The target was the YqeK protein from unclassified Okeania, a symmetrical bis(5'-nucleosyl)-tetraphosphatase.

Target sequence: MKYEELPIPKSEKLDLVQLKEKVLTWLSVHVPVSRVKHILRVEKMAQELANYYAINQEKAQLAALMHDLAKYFSPQVLLQIAKSESLEIDLVSEVSPHLLHANVSAIVAKKEFGIKDKEILAAIANHTLGEPAMNQLSCIIFLADTLEPGRGDNPELQHLRQQSPRKSLPNSLVNLRLYYKAFARD

Starting binder sequence, the first reference: MSYKEFLVKLIKEYPLQEAAEIFWFIFGGDLLDYEELDNLSEEEAKRRIRKYVELFKKIKEEQKKQ

The two are predicted to dock like this:
Amino acid sequence: MKYEELPIPKSEKLDLVQLKEKVLTWLSVHVPVSRVKHILRVEKMAQELANYYAINQEKAQLAALMHDLAKYFSPQVLLQIAKSESLEIDLVSEVSPHLLHANVSAIVAKKEFGIKDKEILAAIANHTLGEPAMNQLSCIIFLADTLEPGRGDNPELQHLRQQSPRKSLPNSLVNLRLYYKAFARD
Amino acid sequence: MSYKEFLVKLIKEYPLQEAAEIFWFIFGGDLLDYEELDNLSEEEAKRRIRKYVELFKKIKEEQKKQ
Repeated sequence: MKYEELPIPKSEKLDLVQLKEKVLTWLSVHVPVSRVKHILRVEKMAQELANYYAINQEKAQLAALMHDLAKYFSPQVLLQIAKSESLEIDLVSEVSPHLLHANVSAIVAKKEFGIKDKEILAAIANHTLGEPAMNQLSCIIFLADTLEPGRGDNPELQHLRQQSPRKSLPNSLVNLRLYYKAFARD
Repeated sequence: MSYKEFLVKLIKEYPLQEAAEIFWFIFGGDLLDYEELDNLSEEEAKRRIRKYVELFKKIKEEQKKQ
């Protein structure tokens, strides 16, 4: 008696290695090499922290790889994408559109790379401003972005930061007061 | 060890959520930045970091009393 073998159905999923290669190829034409190196250091730190805290390492890796997709978009492009995607734009972001790059990076991750996982998208969107009671993956990406070993090593960016009065506003005493309010009890 | 290695070790002394809050307080609040820390000796940089961790803890304890 012969049993005919059924064809094995093909399950076509982009594995993590192929997805990483796609993301890095995309980054190579959208950000400078120094930013790609930063992203790779964030990826490594995020995986180490995720391992230490027992958080999903693949989600941490993906969120880290994609956290700065829109870092070098112009302020006009950032505002246009935010408006076309119906993001709420607060007054701080309207004055300093570069603060939108985290939210727009999440949009790019969704549209260009098909990311649907809400934890990954939230970690990308929240990685620069942080908020009290962030979810665990968002905490991992914030810490990895803040702590990767090359942080602070770019004198050109430090020079540009000193020349821009708008860069002082998000990092001013106003932001510190907002941080203290986030710790206050209702 | 370097202050950067110290920062990573310091994270691991806290639950993940608390570590993120401390570092947001210190670096997101513009109390310190890497340029300032790089201009200090490693021991002074670590002492400055510890100072702000202690300040965070004092502020958080004061908020609980209200």

Structures and effects alike were computed by a structural model, not measured; they are likely, but remain unverified.

## Step 1: L16Q and A20K

Both mutations were placed in helix 2 of the binder. Together they were predicted to be strongly deleterious, so the reference stayed as it was. In the reference, L16 packed against the target's Y53, Q136, C139 and I140, while A20 sat against C139 and L143. With Q16 and K20 in their place, the model no longer settled on a reliable placement for the binder. A likely reason is that a polar side chain and a charged one were poorly suited to a largely apolar surface, though the pair was not separated.

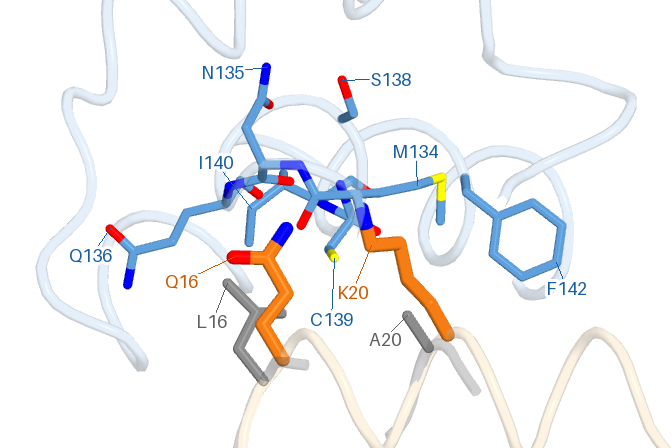
L16Q and A20K, with the variant laid onto the earlier design's pose: old side chains in gray, new ones in orange, and target residues, including Q136, C139 and I140, in blue. Throughout, dashed lines are the polar contacts of just the one model drawn; only those that persist from model to model count as bonds in the text.

## Step 2: Y34H and K64E

Y34H changed helix 3 of the binder and K64E changed helix 4. The predicted effect was neutral, and neither mutation was carried forward. The side chain of Y34 had hydrogen-bonded to the backbone of the target's T146 and packed on R151. H34 kept both of those contacts and also packed on T146. Position 64 had no steady contact with the target before or after. Histidine, like tyrosine, is aromatic and can hydrogen-bond, which may be why the exchange cost so little.

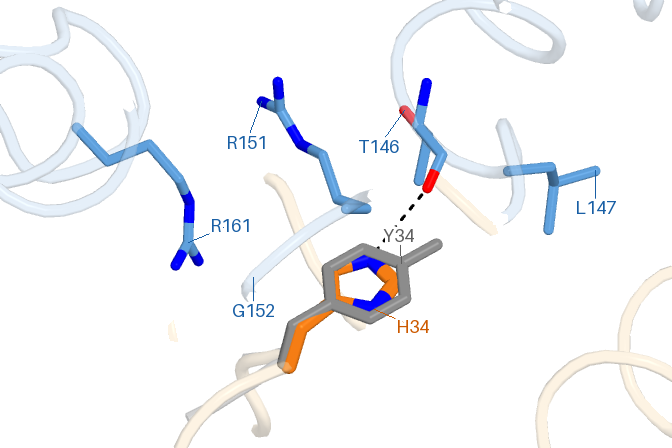
Y34H, shown with the target's T146, L147, R151, G152 and R161.

## Step 3: K12D and D30E

K12D fell in helix 1 of the binder, and D30E in the loop after helix 2. The combination was expected to reduce affinity severely, and the reference was kept. K12 had packed on the target's Y52 and formed a backbone hydrogen bond to the same residue; D30 had made no steady contact. The variant had no dependable placement. K12D turned a positive charge into a negative one at a site that includes the target's acidic E48, so repulsion may have contributed. D30E kept its charge, but its share of the effect was not isolated.

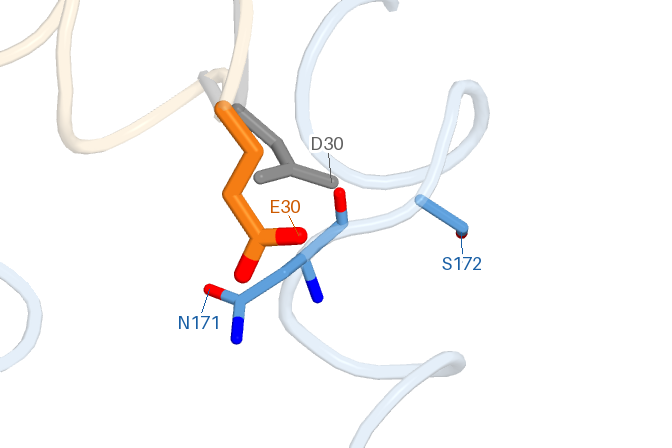
D30E, with the variant laid onto the earlier design's pose, beside the target's N171 and S172.

## Step 4: Y34F and Q63E

Y34F returned to the helix 3 position of step 2, and Q63E altered helix 4. This pair was predicted to be harmless, leaving affinity about where it was, and the reference did not change. F34 still packed on the target's T146 and R151, but the side-chain hydrogen bond to the backbone of T146 was gone. E63 came only fleetingly near K181. Since phenylalanine keeps the aromatic ring and lacks the hydroxyl, the ring's packing may matter more here than the hydrogen bond.

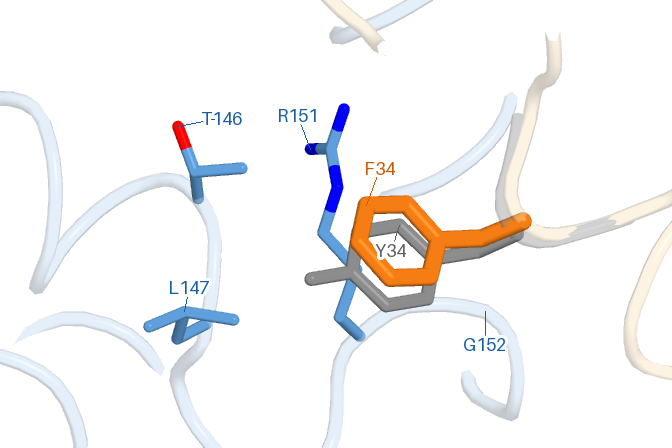
Y34F, shown with the target's T146, L147, R151 and G152.

## Step 5: F25P and E35R

F25P was made within helix 2 of the binder and E35R in helix 3. The variant was predicted to bind more weakly, by a plain margin, and was set aside. F25 had packed on the target's Y179 and made a backbone hydrogen bond to it; P25 packed on Y180 instead. The binder's pose shifted, and both I11 and F23 lost their packing on L143, while F56 gained a contact with L176. Proline fits badly inside a helix, which may explain part of the loss. E35 had only grazed Q158 and Q162, and R35 touched nothing steadily.

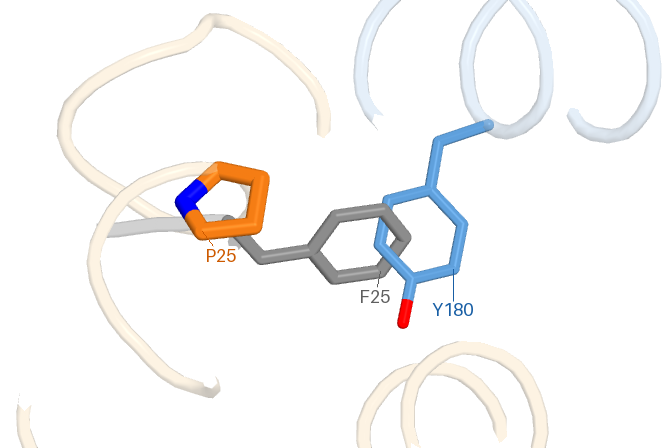
F25P, with the old binder laid onto the new pose, next to the target's Y180.

## Step 6: Q17R and A20R

Both mutations put an arginine into helix 2 of the binder. They were predicted to be strongly harmful together, and the reference stood. Q17 had packed on the target's A133 and C139, with its side chain hydrogen-bonded to the backbone of M134. A20 had rested on C139 and L143. Neither arginine could be placed with any assurance. Arginine is far larger than alanine and carries a charge, so crowding at position 20 is a plausible cause, although Q17R may have added to it.

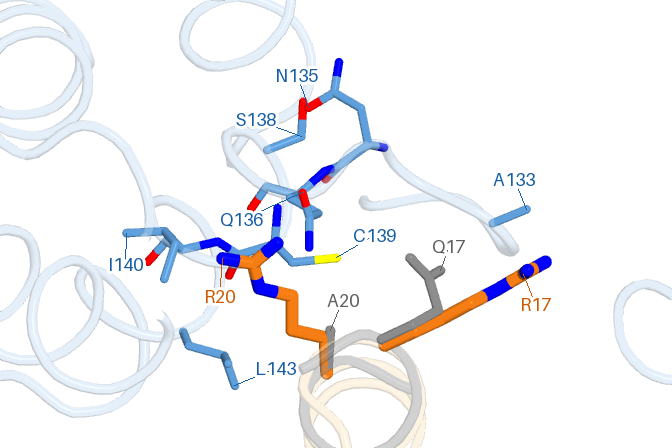
Q17R and A20R, with the variant laid onto the earlier design's pose, near target residues including A133, Q136, C139 and L143.

## Step 7: G29N and D33T

G29N changed the end of helix 2, and D33T the loop that follows. The predicted effect was positive, and both mutations were carried into a new reference. G29 had made no steady contact with the target, whereas N29 packed on the target's N175. Position 33 remained without a steady contact. Elsewhere, the side chain of Q17 gained a hydrogen bond to the backbone of P132. Asparagine has a side chain to offer where glycine has none, which probably accounts for the new contact; how much D33T contributed is unknown.

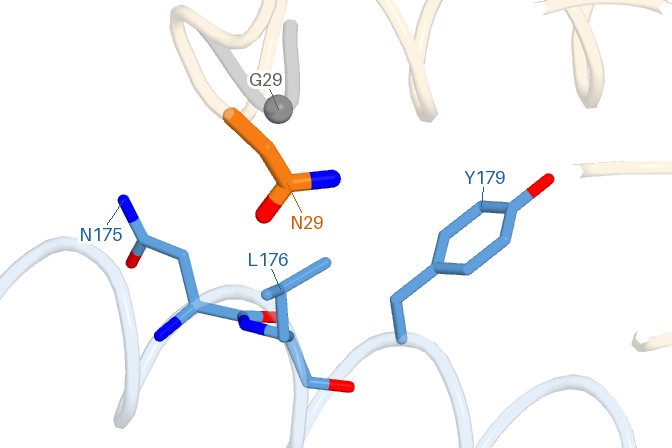
G29N, shown with the target's N175, L176 and Y179.

## Step 8: I11F and E21I

I11F lay in helix 1 of the binder and E21I in helix 2. The pair was predicted to be deleterious to a large degree, and the reference from step 7 was retained. I11 had packed on the target's L49 and L147 and formed a backbone hydrogen bond to Y53, while E21 had merely brushed P132. No trustworthy placement emerged for the variant. Phenylalanine is bulkier than isoleucine, so it may not have fitted among these side chains, but E21I cannot be excluded as a cause.

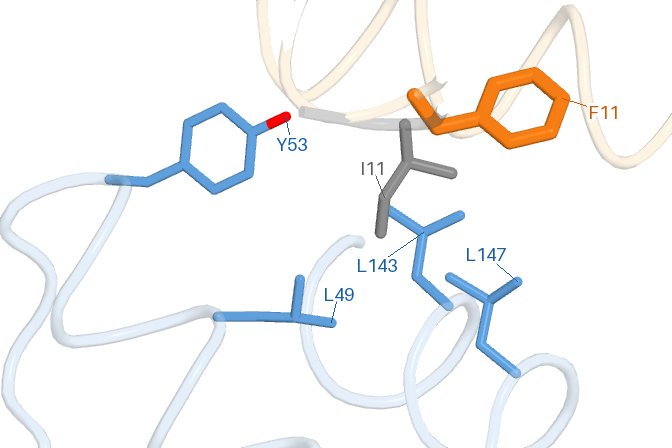
I11F, shown with the target's L49, Y53, L143 and L147.

## Step 9: Y14N and E21D

Y14N altered the loop between helices 1 and 2, and E21D altered helix 2. The variant was predicted to bind more tightly, and it became the new reference with both mutations. N14 kept the backbone hydrogen bond to the target's Y53, a contact that did not rely on the tyrosine side chain. E21 had skimmed P132; D21 had no steady contact. The pose shifted, bringing V8 onto L147, I11 onto Y53 and F23 onto T146. In exchange, K4 lost its hydrogen bond to the backbone of R151 and its salt bridge with D153, and I11 left L49. This mixture of gains and losses does not by itself explain the improvement.

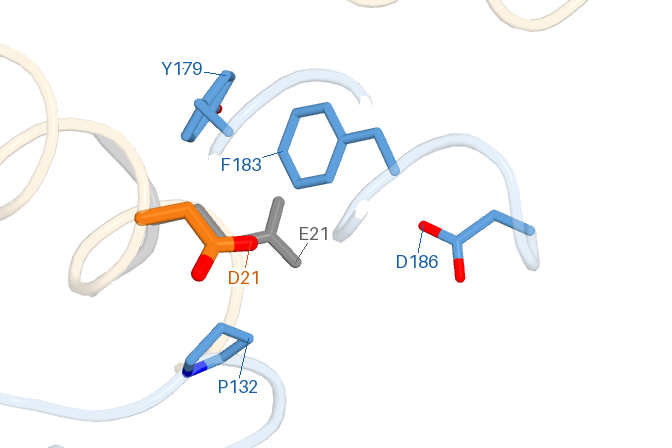
E21D, shown with the target's P132, Y179, F183 and D186.

## Step 10: K12Y and N29Y

K12Y was made in helix 1 of the binder, and N29Y at the position changed in step 7. Affinity was expected to fall plainly, and the reference was unchanged. By now K12 formed a salt bridge with the target's E48 as well as packing on Y52. Y12 kept the packing on Y52 and the backbone hydrogen bond to it, and added L49, but tyrosine has no positive charge to pair with E48. That may be part of the cost. Y29 packed on Y179, losing the contact and hydrogen bond N29 had made with N175, and the pose shifted.

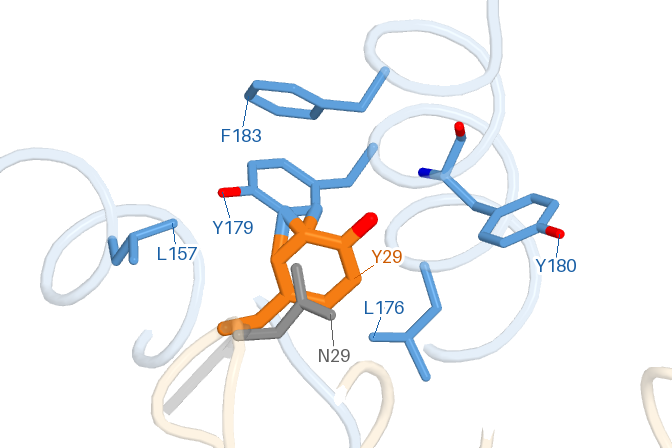
N29Y, with the old binder laid onto the new pose, near the target's L157, L176, Y179, Y180 and F183.

## Step 11: L16Y and F23Q

Both mutations were in helix 2 of the binder. Their joint effect was predicted to be strongly negative, and neither was kept. L16 had packed on the target's Y53, Q136, C139 and I140, and F23 on L143, T146 and L147. The model found no convincing pose for the variant. Glutamine is polar and lacks the aromatic ring of phenylalanine, so it probably suited L143 and L147 poorly; whether Y16 did comparable damage cannot be told from this pair.

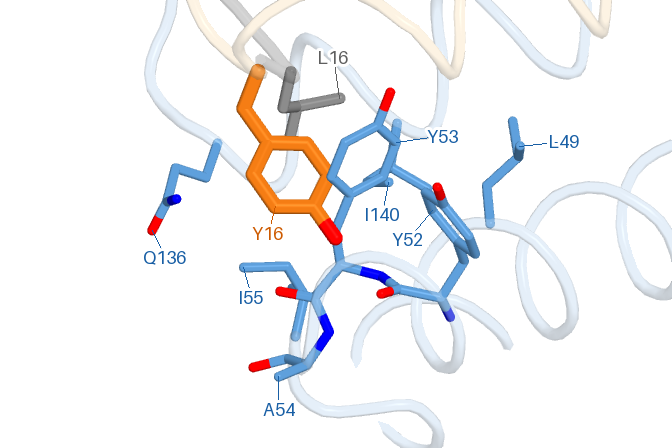
L16Y, with the variant laid onto the earlier design's pose, near target residues including Y52, Y53, Q136 and I140.

## Step 12: I11V and D21K

I11V changed helix 1 of the binder and D21K changed helix 2. The pair was predicted to be harmful, plainly though not drastically, and the reference held. V11 kept everything I11 had: packing on the target's Y53, L143 and L147, and the backbone hydrogen bond to Y53. K21 just reached P132. The pose shifted, however. V8 lost L147, while F23 and Y34 lost T146; K4 regained its side-chain hydrogen bonds to the backbones of P149 and R151 and its salt bridge with D153. The smaller valine may have filled the site less well, but the contacts do not settle which mutation did the harm.

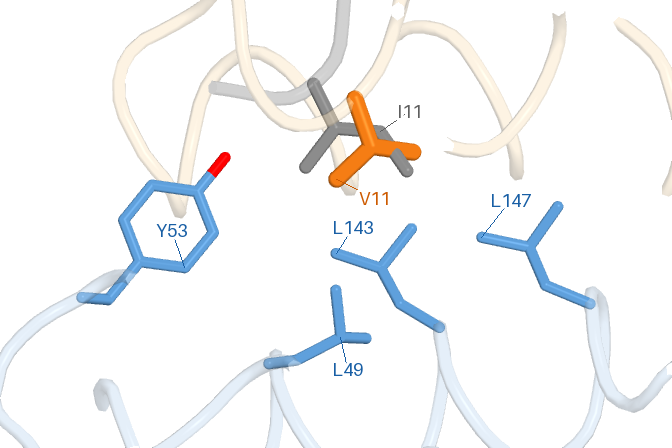
I11V, shown with the target's L49, Y53, L143 and L147.

## Step 13: L16A and A19K

L16A and A19K were both in helix 2 of the binder. The combination was predicted to be severely deleterious, so the reference carried on unaltered. L16 had its usual neighbors, the target's Y53, Q136, C139 and I140; A19 had only light contact with Y53 and L143. The variant could not be placed reliably. Alanine is apolar like leucine but much smaller, so lost packing is a reasonable suspect, alongside the new charge at position 19.

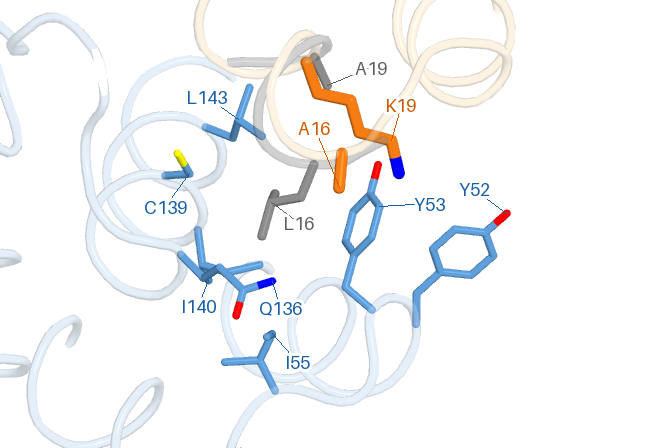
L16A and A19K, with the variant laid onto the earlier design's pose, near target residues including Y53, Q136, C139, I140 and L143.

## Step 14: E35R and F56L

E35R, seen earlier in step 5, was made in helix 3 of the binder, this time with F56L in helix 4. Weaker binding was predicted, by a clear margin, and the reference was not replaced. E35 had hydrogen-bonded to the target's Q162; R35 only skirted P155 and Q158. Position 56 touched nothing steadily in either version. The pose shifted and K12 lost its salt bridge with E48. Losing these two polar contacts may account for the drop, though F56L was not tested alone.

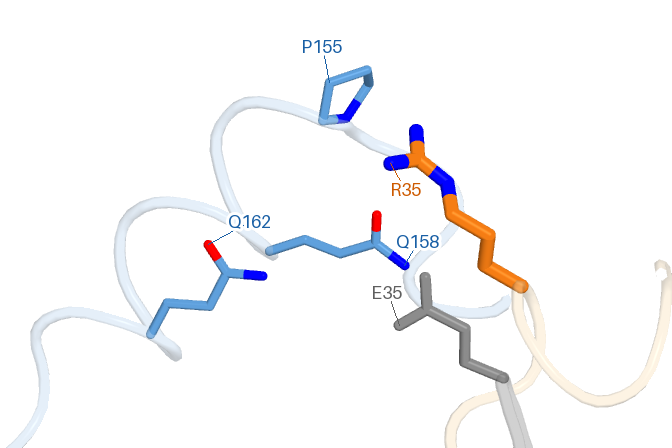
E35R, shown with the target's P155, Q158 and Q162.

## Step 15: F23S and Q63F

F23S was made in helix 2 of the binder and Q63F in helix 4. The two together were expected to reduce affinity greatly, and the reference remained. F23 had packed on the target's L143, T146 and L147, while Q63 had made slight contact with Y179, Y180 and K181. The variant gave no reliable pose. Serine is small and polar, so it could hardly replace the apolar bulk of phenylalanine, although Q63F may also have played a part.

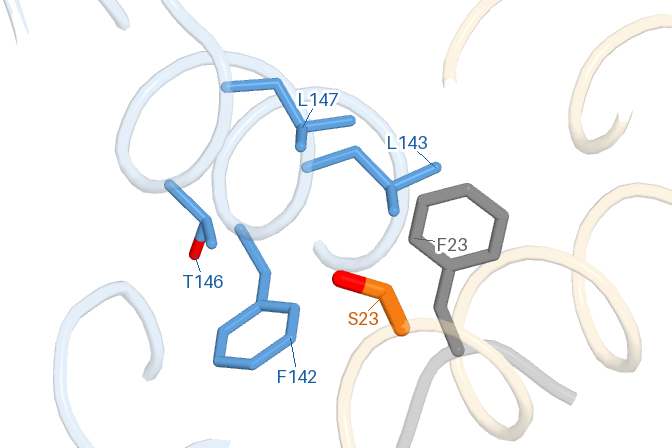
F23S, shown with the target's F142, L143, T146 and L147.

## Step 16: K12E and T33Q

K12E changed helix 1 of the binder, and T33Q changed the loop position altered in step 7. The predicted effect was negative and large, and the reference was left alone. K12 had paired with the target's E48 in a salt bridge, packed on Y52 and made a backbone hydrogen bond to Y52. T33 had no steady contact. The binder's placement became unreliable. Glutamate would set a negative charge against E48, so repulsion is the likeliest explanation, with the influence of T33Q unresolved.

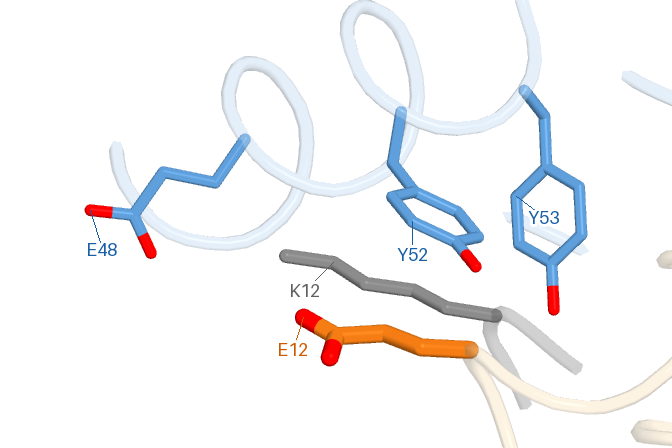
K12E, shown with the target's E48, Y52 and Y53.

## Step 17: Y34H and Q63L

Y34H, first tried in step 2, was made in helix 3 of the binder, now with Q63L in helix 4. The pair was predicted to be beneficial, and both mutations entered the new reference. H34 kept the side-chain hydrogen bond to the backbone of the target's T146 and the packing on P149, but no longer packed on T146. L63 gave up the faint contacts of Q63. Elsewhere, K4 formed a salt bridge with E148, and G28 a backbone hydrogen bond to N175. The attraction between K4 and E148 may have helped, but the gain cannot be assigned to either mutation.

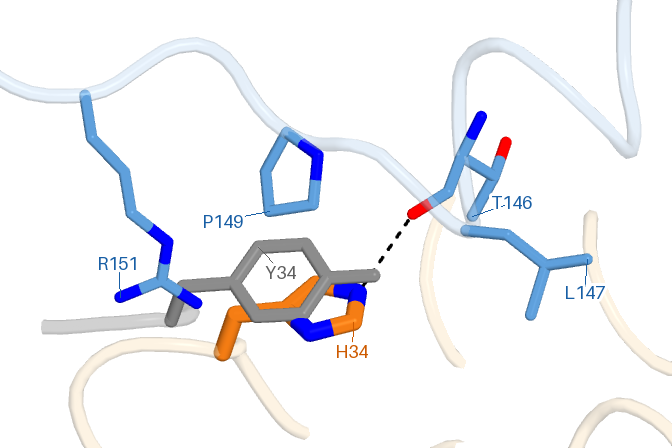
Y34H, shown with the target's T146, L147, P149 and R151.

## Step 18: L7V and N29G

L7V was made in helix 1 of the binder, and N29G restored the glycine of the starting design. Together they were predicted to be strongly harmful, and the reference from step 17 was kept. L7 had packed on the target's L147, and N29 on N175. In the variant the binder sat in a different place, with V7 against V92 and G29 making a backbone hydrogen bond to K71. Valine is smaller than leucine and glycine has no side chain, so both mutations removed bulk from the original interface; which one mattered more is unknown.

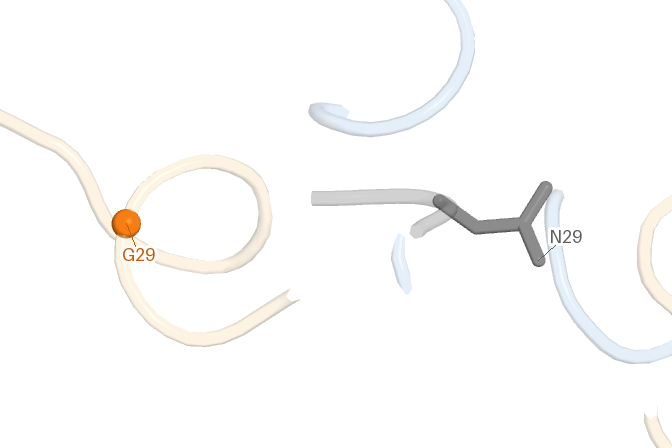
N29G, with the old binder laid onto the new pose and no target residue close enough to be drawn.

## The final design

The best design was the reference from step 17, which carried Y14N, E21D, G29N, D33T, Y34H and Q63L. It was predicted to bind far more tightly than the starting design.

Final binder sequence: MSYKEFLVKLIKENPLQEAADIFWFIFGNDLLTHEELDNLSEEEAKRRIRKYVELFKKIKEELKKQ

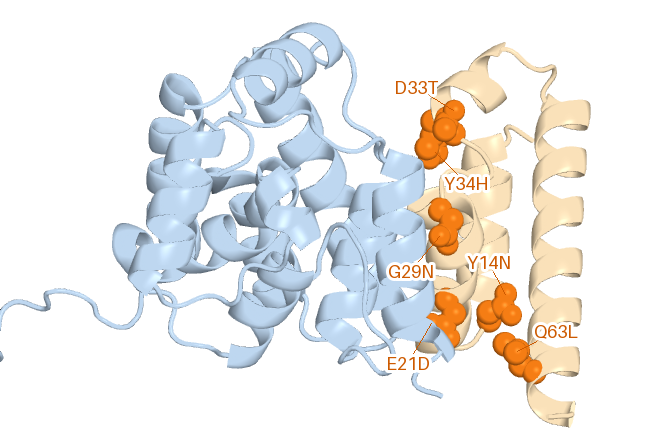
The whole final complex, with the target in pale blue, the binder in pale orange, and the side chains that differ from the start as orange spheres.

## What this target wants from a binder

The predictions favor an apolar core on helices 1 and 2 of the binder. L16 should meet the target's Y53, Q136, C139 and I140; glutamine, tyrosine and alanine there all belonged to strongly harmful pairs. F23 should cover L143, T146 and L147, where glutamine and serine fared equally badly. A20 is best left small and apolar, since lysine and arginine both appeared in failed variants. I11 seems to suit its site better than phenylalanine or valine, and L7 probably belongs on L147. Every one of these tests included a second mutation, so the lessons are strong suggestions, not isolated effects.

Charge matters at the edge. Position 12 calls for lysine, close to the target's E48: aspartate and glutamate came with large predicted losses, and tyrosine with a plain one. K4 can pair with E148. Arginine at position 35 is best avoided, having featured in two harmful pairs.

Other positions are more forgiving or more specific. Position 34 accepted tyrosine, phenylalanine or histidine, so an aromatic ring looks useful there, while the side-chain hydrogen bond to T146 looks dispensable. At position 29, asparagine beside N175 looks preferable to glycine or tyrosine. Position 14 needs only its backbone hydrogen bond to Y53, and asparagine served well. F25 packs on Y179, and proline there is a poor choice within the helix. Position 63 is less clear: leucine came with a gain and glutamate with no change, while phenylalanine was tested only beside the damaging F23S.